A binder for this site on fungal cleavage and polyadenylation specificity factor subunit 5 faces a chemically mixed surface. Aromatic rings and small nonpolar side chains lie among charged groups and loop backbone, so the problem is to cover the hydrophobic parts without stranding polar groups away from water. Every structure and effect on binding described here is a model's presumably reasonable guess, not a measurement.

Target sequence: MSNTISLQPLSNFTFSTKESQPEEDPSVAARLQRLTNDYDAKGMRRTVEGVLVVHDHGHPHILMLQIANAFFKLPGHYLSPGEDESLGLKRRLDIQLTMDVNENTLPPGVSASGLSGASLGTDSFDLGGGDWEVGDCLGTWWRPNYETYMYPYTPPHVTKPKECKKLYLIHMPERKVLAVPKNMKLLAIPLFELYDNTARYGPQLAALVTALSKYDFVYL

Starting 67-residue minibinder: SEEELERARQQALEDLEEELEDTDFEIVSIRPSAPAQIGPNLYALDVELRNKKTGKKYEGPIYQELR

Predicted starting complex, target first:
Amino acid sequence: MSNTISLQPLSNFTFSTKESQPEEDPSVAARLQRLTNDYDAKGMRRTVEGVLVVHDHGHPHILMLQIANAFFKLPGHYLSPGEDESLGLKRRLDIQLTMDVNENTLPPGVSASGLSGASLGTDSFDLGGGDWEVGDCLGTWWRPNYETYMYPYTPPHVTKPKECKKLYLIHMPERKVLAVPKNMKLLAIPLFELYDNTARYGPQLAALVTALSKYDFVYL
Amino acid sequence: SEEELERARQQALEDLEEELEDTDFEIVSIRPSAPAQIGPNLYALDVELRNKKTGKKYEGPIYQELR
């Protein structure tokens, strides 16, 4: 049924290493300045992130990236103007987590927005983008001003939010090789660790436990 | 309050120093985010780290609950 989700065991996934993917901005201040510039040129930023859920012996886990042994984030990125959220998210997941799939490796005449990760130059059908299935939106977060904090609703009197971030459930393929950039770690964080733990993971990640409570998990 | 914010920053500094022990990373700064208080006892801080071997810098948010 629509609220039943099958979770693949963590052991079905293989983790490899790939070249570092540098941070787009060197600081929070630089990130906010670029957001300001982009808003003036392109309007509200639309960001999509993937919630990759697996299990370890019947305990649900979310796969997360960690940078500098300190900063947790979900894989994903902001979209180009007009880009479809589902296809755009699949492409970003490929860029971040699969071998040899990035915008610089696309064949001439191939549009990343229109193709699965299999067509983006991967060397096998265990393949990035074609395997990702985007599920329900688990949370929507709004940046009302050029500030770091985001709200899970549009605050009163905000008519021009600067960013909207959506967190989408990802239905994991049965098996996949996940290629992790050398400057990052991929961690499997159990839901019981996230529960009521905004102090460690922040409000967006901690809220995912409640968002997932509507599902019945089947542990494969 | 500013006293509570400073306590949160000091607690975060101590915790992060412990987590970074035996790693290549060191703390460059911990500063209040904007806004810094995001709940009754919850604070957001902007942290800058440096890899001691490469000199490369990283910045991101951390969160601290007082108590």
């Amino acid at each position: 049924m629509s609220n039943t989700i099958s979770l693949q065991p963590l052991s079905n996934f293989t983790f490899s290493t790939k070249e570092s993917q540098p941070e787009e901005d060197p600081s929070v201040a630089a990130r906010l300045q670029r957001l300001t510039n982009d808003y003036d040129a392109k309007g509200m930023r639309r960001t999509v992130e993937g919630v990759l859920v697996v299990h370890d012996h019947g305990h649900p886990h979310i796969l997360m990236l960690q940078i500098a042994n300190a900063f947790f984030k979900l894989p994903g990125h902001y979209l180009s103007p007009g880009e479809d959220e589902s296809l755009g998210l699949k492409r970003r997941l490929d860029i971040q987590l699969t071998m040899d799939v990035n915008e610089n490796t696309l064949p001439p005449g191939v549009s990343a927005s229109g193709l699965s990760g299999a067509s983006l130059g991967t060397d096998s059908f265990d393949l990035g983008g074609g395997d990702w299935e985007v599920g329900d939106c688990l949370g929507t977060w709004w940046r009302p001003n050029y500030e770091t904090y985001m709200y899970p609703y549009t605050p009163p009197h905000v008519t021009k939010p600067k960013e909207c971030k959506k967190l989408y459930l990802i239905h994991m393929p049965e098996r996949k090789v996940l290629a992790v950039p050398k400057n990052m770690k991929l961690l499997a964080i159990p839901l019981f660790e996230l529960y009521d733990n905004t102090a460690r993971y922040g409000p967006q990640l901690a809220a995912l436990v409640t968002a997932l409570s509507k599902y019945d998990f089947v542990y494969l | 309050s500013e006293e509570e914010l400073e306590r949160a920053r000091q607690q975060a500094l101590e915790d992060l120093e412990e987590e970074l022990e035996d790693t290549d990373f060191e703390i460059v700064s911990i500063r209040p985010s904007a806004p810094a208080q995001i709940g009754p006892n919850l604070y957001a801080l902007d942290v800058e780290l440096r890899n001691k071997k490469t000199g490369k810098k990283y910045e991101g948010p951390i969160y601290q609950e007082l108590r």

Each trial mutates the binder and is compared with the template, the best design so far.

## Trial 1: E19I

Binder E19, in helix 1, has no stable contact with the target. With isoleucine there, the design is predicted to bind worse. I19 only grazes target N69, so it probably buries too little surface to justify giving up a charge.

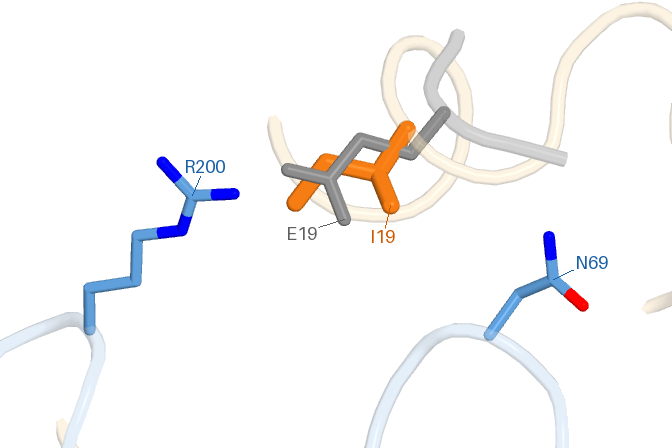
E19I near target N69 and R200, with the old side chain gray, the new one orange and target residues blue. Each close-up shows one of several predicted models, with close polar atoms joined by dashes; the text counts only contacts that most of the models share.

## Trial 2: F25V/P35K

Binder F25, in strand 1, rests on target A68, and the loop residue P35 lies against target Y149. The double mutant ranks far lower. It yields no reliable model of the complex, so contacts cannot show which mutation is responsible.

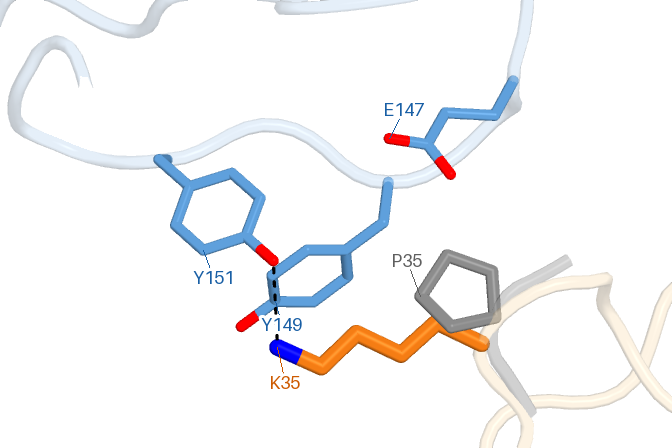
P35K with target E147, Y149 and Y151.

## Trial 3: F25E

Glutamate replaces the binder's phenyl ring beside target A68. The change is computed to be favorable, and F25E enters the template. E25 still meets A68, while the backbone of binder E59 gains a hydrogen bond to target R31. A plausible reading is that glutamate's methylenes suffice to cover an alanine, while its carboxylate tolerates water better than the ring does.

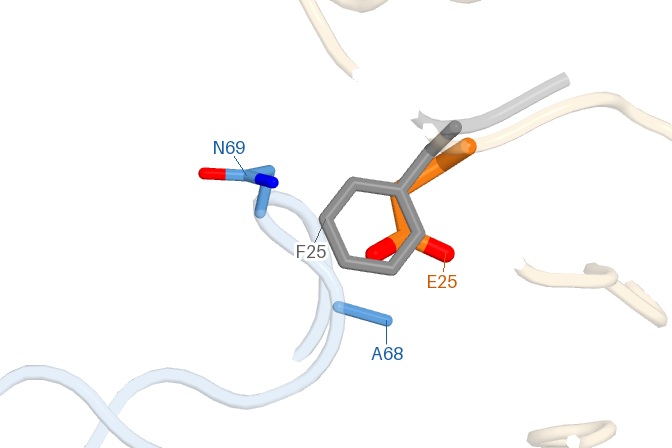
F25E with target A68 and N69.

## Trial 4: E25Q/L42M

Binder E25 contacts target A68, and L42, in strand 2, covers target T198 and A199. The variant ranks about level with the template, which is retained. Q25 keeps the A68 contact and hydrogen-bonds to target N69, and M42 covers the same residues as leucine. Both conservative mutations seem tolerated, although opposing effects could cancel.

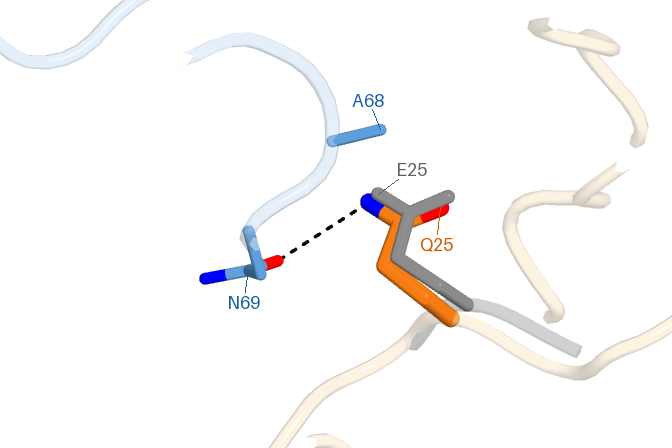
E25Q with target A68 and N69.

## Trial 5: P35L/E65M

Binder P35 sits against target Y149, whereas E65, in strand 3, only brushes target A199. This pair underperforms severely in silico. M65 remains just as peripheral, but L35 contacts target Y151 in place of Y149. Proline rings fit well against aromatic faces, so losing that pairing is the likelier cause.

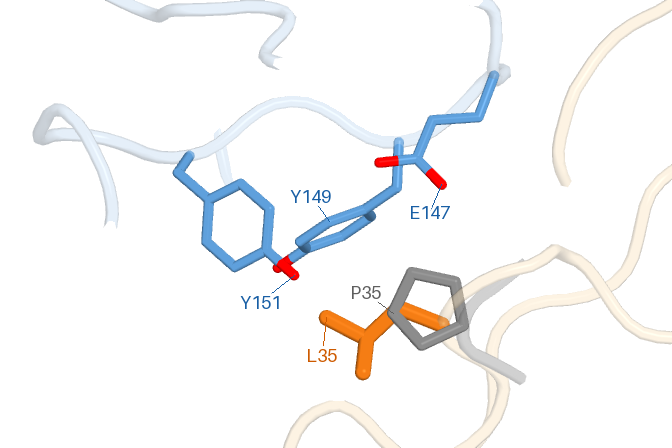
P35L with target E147, Y149 and Y151.

## Trial 6: T23S/P35G

Both mutations trim binder loop residues: T23, which touches target N69, and P35, the partner of target Y149. Predicted binding is much worse. S23 hardly reaches N69, and G35 has no lasting contact. The salt bridge from binder E19 to target R200 also disappears, as does the bond from the binder's E59 backbone to target R31. Glycine may both remove a packing surface and loosen the loop, though T23S could contribute.

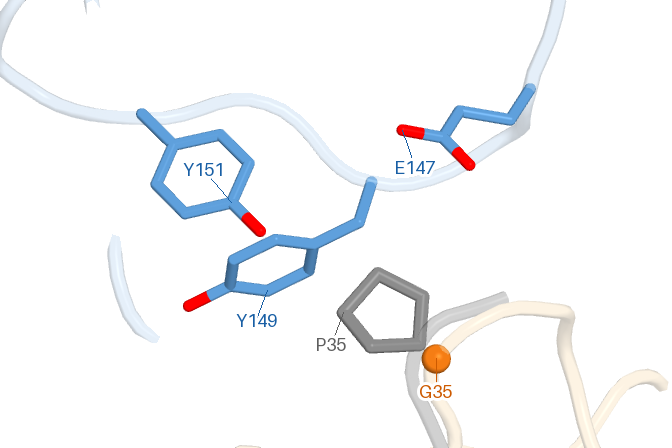
P35G with target E147, Y149 and Y151.

## Trial 7: L20V/E25M

Binder L20, in helix 1, lightly touches target A68 and N69, and E25 lies on A68. The mutant ranks lower. V20 falls out of contact while M25 stays on A68. Binder E19 loses its salt bridge to target R200, and binder E59 its hydrogen bonds to target V28 and R31, suggesting that one or both mutations shift how the binder sits.

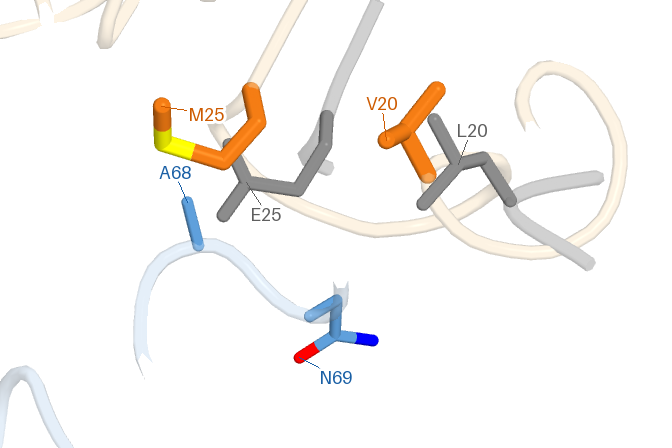
L20V/E25M with target A68 and N69.

## Trial 8: L16H/Y63F

Binder L16, in helix 1, skims target A70, and Y63, in strand 3, lies across target A199, G202 and P203. Together the mutations are computed to be unfavorable. H16 makes no persistent contact, while F63 keeps the tyrosine's neighbors and adds target Y201. The cost may come from a polar residue disturbing the helix's packing or from the missing hydroxyl.

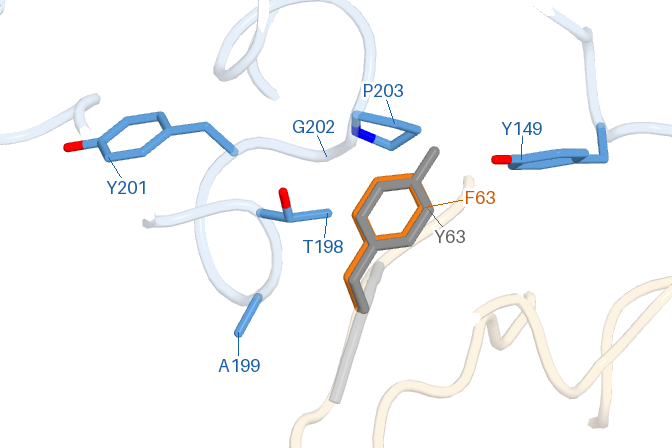
Y63F with target A199, Y201, G202 and P203.

## Trial 9: E25M/P61D

Binder E25 adjoins target A68, and P61, in strand 3, has a glancing contact with target F71. The design underperforms the template in silico. M25 retains A68, and D61 only grazes target F71 and T148. Binder Y58 parts from target E23, and the binder's E59 backbone loses its bond to target R31. A carboxylate beside F71 may be costly to desolvate, but E25M is also suspect, since the R31 bond vanishes in trial 7 too.

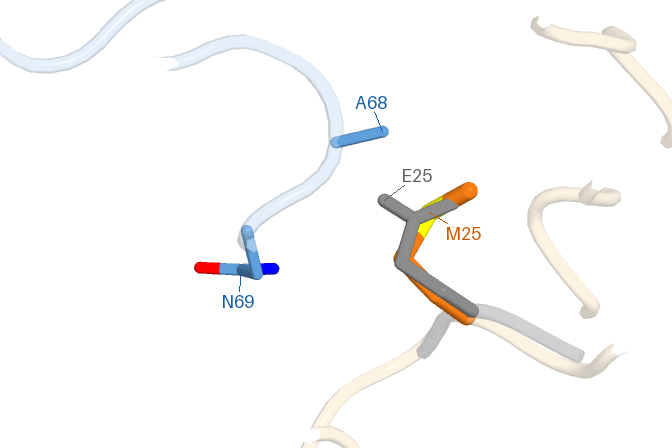
E25M with target A68 and N69.

## Trial 10: G39M/Y63F

Binder G39 lies in a loop without a steady target partner, while Y63 covers target A199, G202 and P203. This combination is predicted to bind worse. M39 finds no partner and F63 keeps the same ones, so the contacts offer no explanation. Together with trial 8, the result hints that the hydroxyl matters, although methionine could instead strain a loop that needs glycine.

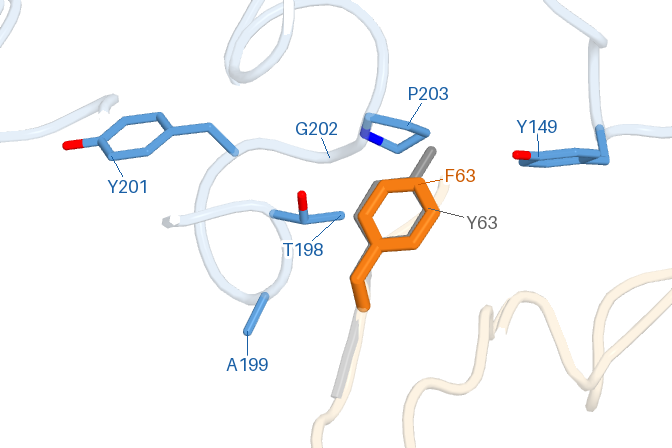
Y63F with target A199, G202 and P203.

## Trial 11: K56Y

Binder K56, in strand 3, just reaches target P22. Tyrosine at this position outperforms lysine in silico and is carried forward. Y56 settles against target S20 and P22, probably because a flat, rigid ring covers this loop better than a flexible chain.

The surrounding contacts also rearrange. Binder K57 meets target P26, and binder E48 contacts target S27 and takes over from E59 in hydrogen-bonding to the target's V28 backbone. The gain comes despite the loss of the binder's E19 salt bridge to target R200 and its E59 backbone bond to target R31.

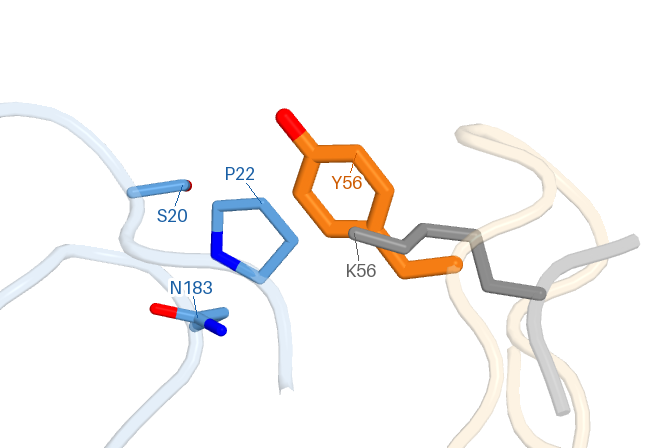
K56Y with target S20, P22 and N183.

## Trial 12: A34V/E59A

The binder loop residue A34 touches target E147 and shares a backbone hydrogen bond with target Y149. E59, in strand 3, lies against target S27, V28 and R31, forming a salt bridge with the arginine. The double mutant ranks higher and becomes the template.

V34 keeps E147 but loses the bond to Y149. A59 still contacts S27 and V28, and now binds R31 through its backbone, while binder P61 settles on target T148. An exposed salt bridge may be worth less here than the close approach that alanine allows, though valine's added nonpolar surface could also explain the gain.

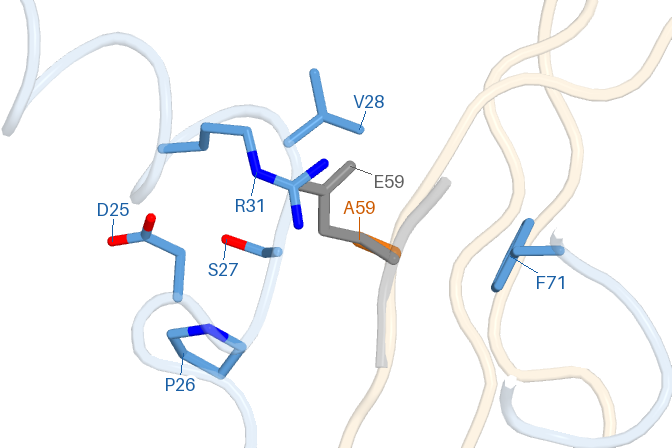
E59A with target S27, V28 and R31.

## Trial 13: L42F/A59Y

Aromatic rings replace binder L42, which covers target T198 and A199, and A59, which meets target S27, V28 and R31. The result is computed to be strongly unfavorable. F42 keeps leucine's partners, and Y59 reaches further, touching target E23 and hydrogen-bonding to the target's P26 backbone. However, the backbone bond to R31 is gone, binder D46 leaves V28, and binder E48 loses both S27 and its bond to V28. The tyrosine probably wedges strand 2 away from the target, although L42F may share the blame.

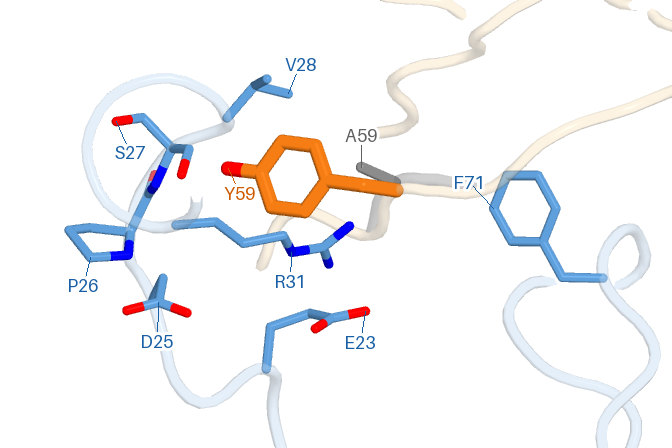
A59Y with target E23, P26, S27, V28 and R31.

## Trial 14: L42D

Aspartate takes the place of binder L42 over target T198 and A199. The design ranks lower. D42 holds neither contact, presumably because a short, charged side chain stays in water instead of covering the methyl groups of threonine and alanine.

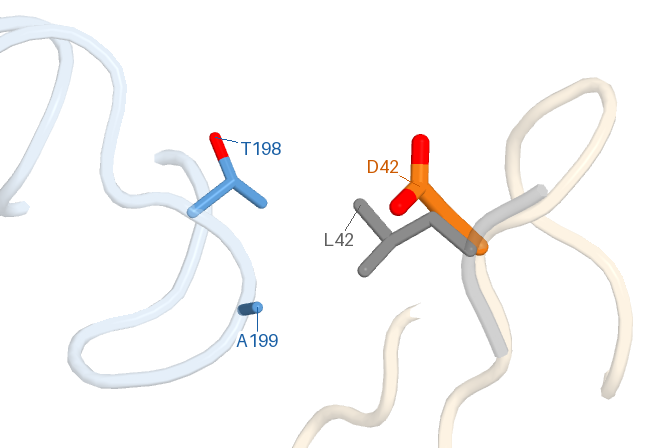
L42D with target T198 and A199.

## Trial 15: E48D/L49I

In binder strand 2, E48 touches target S27 and hydrogen-bonds to the V28 backbone, while L49 rests on target F71. The pair is predicted to bind better, and both mutations are kept. D48 preserves the glutamate's interactions, I49 contacts target A68 as well as F71, and binder S33 now meets target T148. Aspartate may make the same bond with less flexibility to lose, and β-branched isoleucine suits a strand, but their contributions cannot be separated.

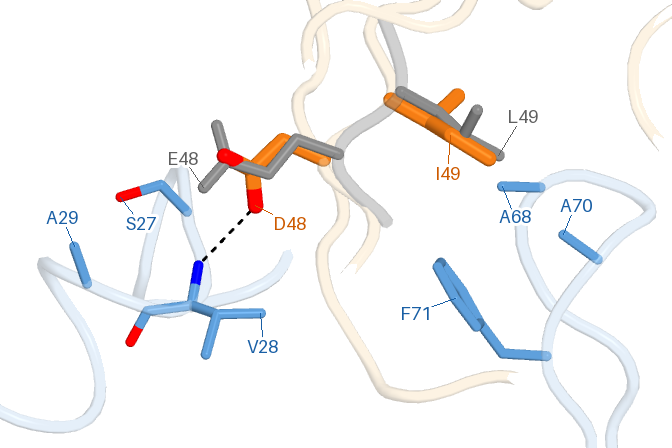
E48D/L49I with target S27, V28, A68 and F71.

## What the target asks of a binder

The best design comes from trial 15 and carries F25E/A34V/E48D/L49I/K56Y/E59A. It ranks far higher than the starting design, and its interface is predicted with confidence.

Final sequence: SEEELERARQQALEDLEEELEDTDEEIVSIRPSVPAQIGPNLYALDVDIRNKKTGYKYAGPIYQELR

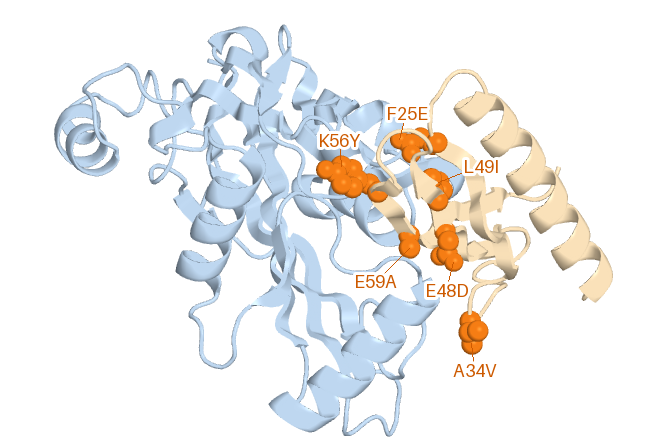
The final complex, with the target pale blue, the binder pale orange and side chains that differ from the start as orange spheres.

The predictions favor a hydrophobic center in which binder V47, I49, Y58 and I62 gather around target F71. Beyond it, they favor proline at binder position 35, joining I38 on target Y149, and a nonpolar chain such as leucine at 42 on target T198 and A199. Tyrosine suits binder position 56, against target S20 and P22, and more tentatively 63, across target A199, G202 and P203.

Near target S27, V28 and R31, the preferred arrangement is compact, with a short carboxylate at binder 48 bonding to backbone and a small residue at 59, although each arrives with a second mutation. Binder position 25, beside target A68, appears to prefer a polar side chain such as glutamate or glutamine.

The lower-ranked designs argue against replacing binder P35, putting aspartate at 42 or a bulky ring at 59, and adding hydrophobic side chains where they scarcely reach the target. Extra contacts at a mutated residue do not by themselves improve predicted binding, so each mutation is best judged by its effect on the whole interface.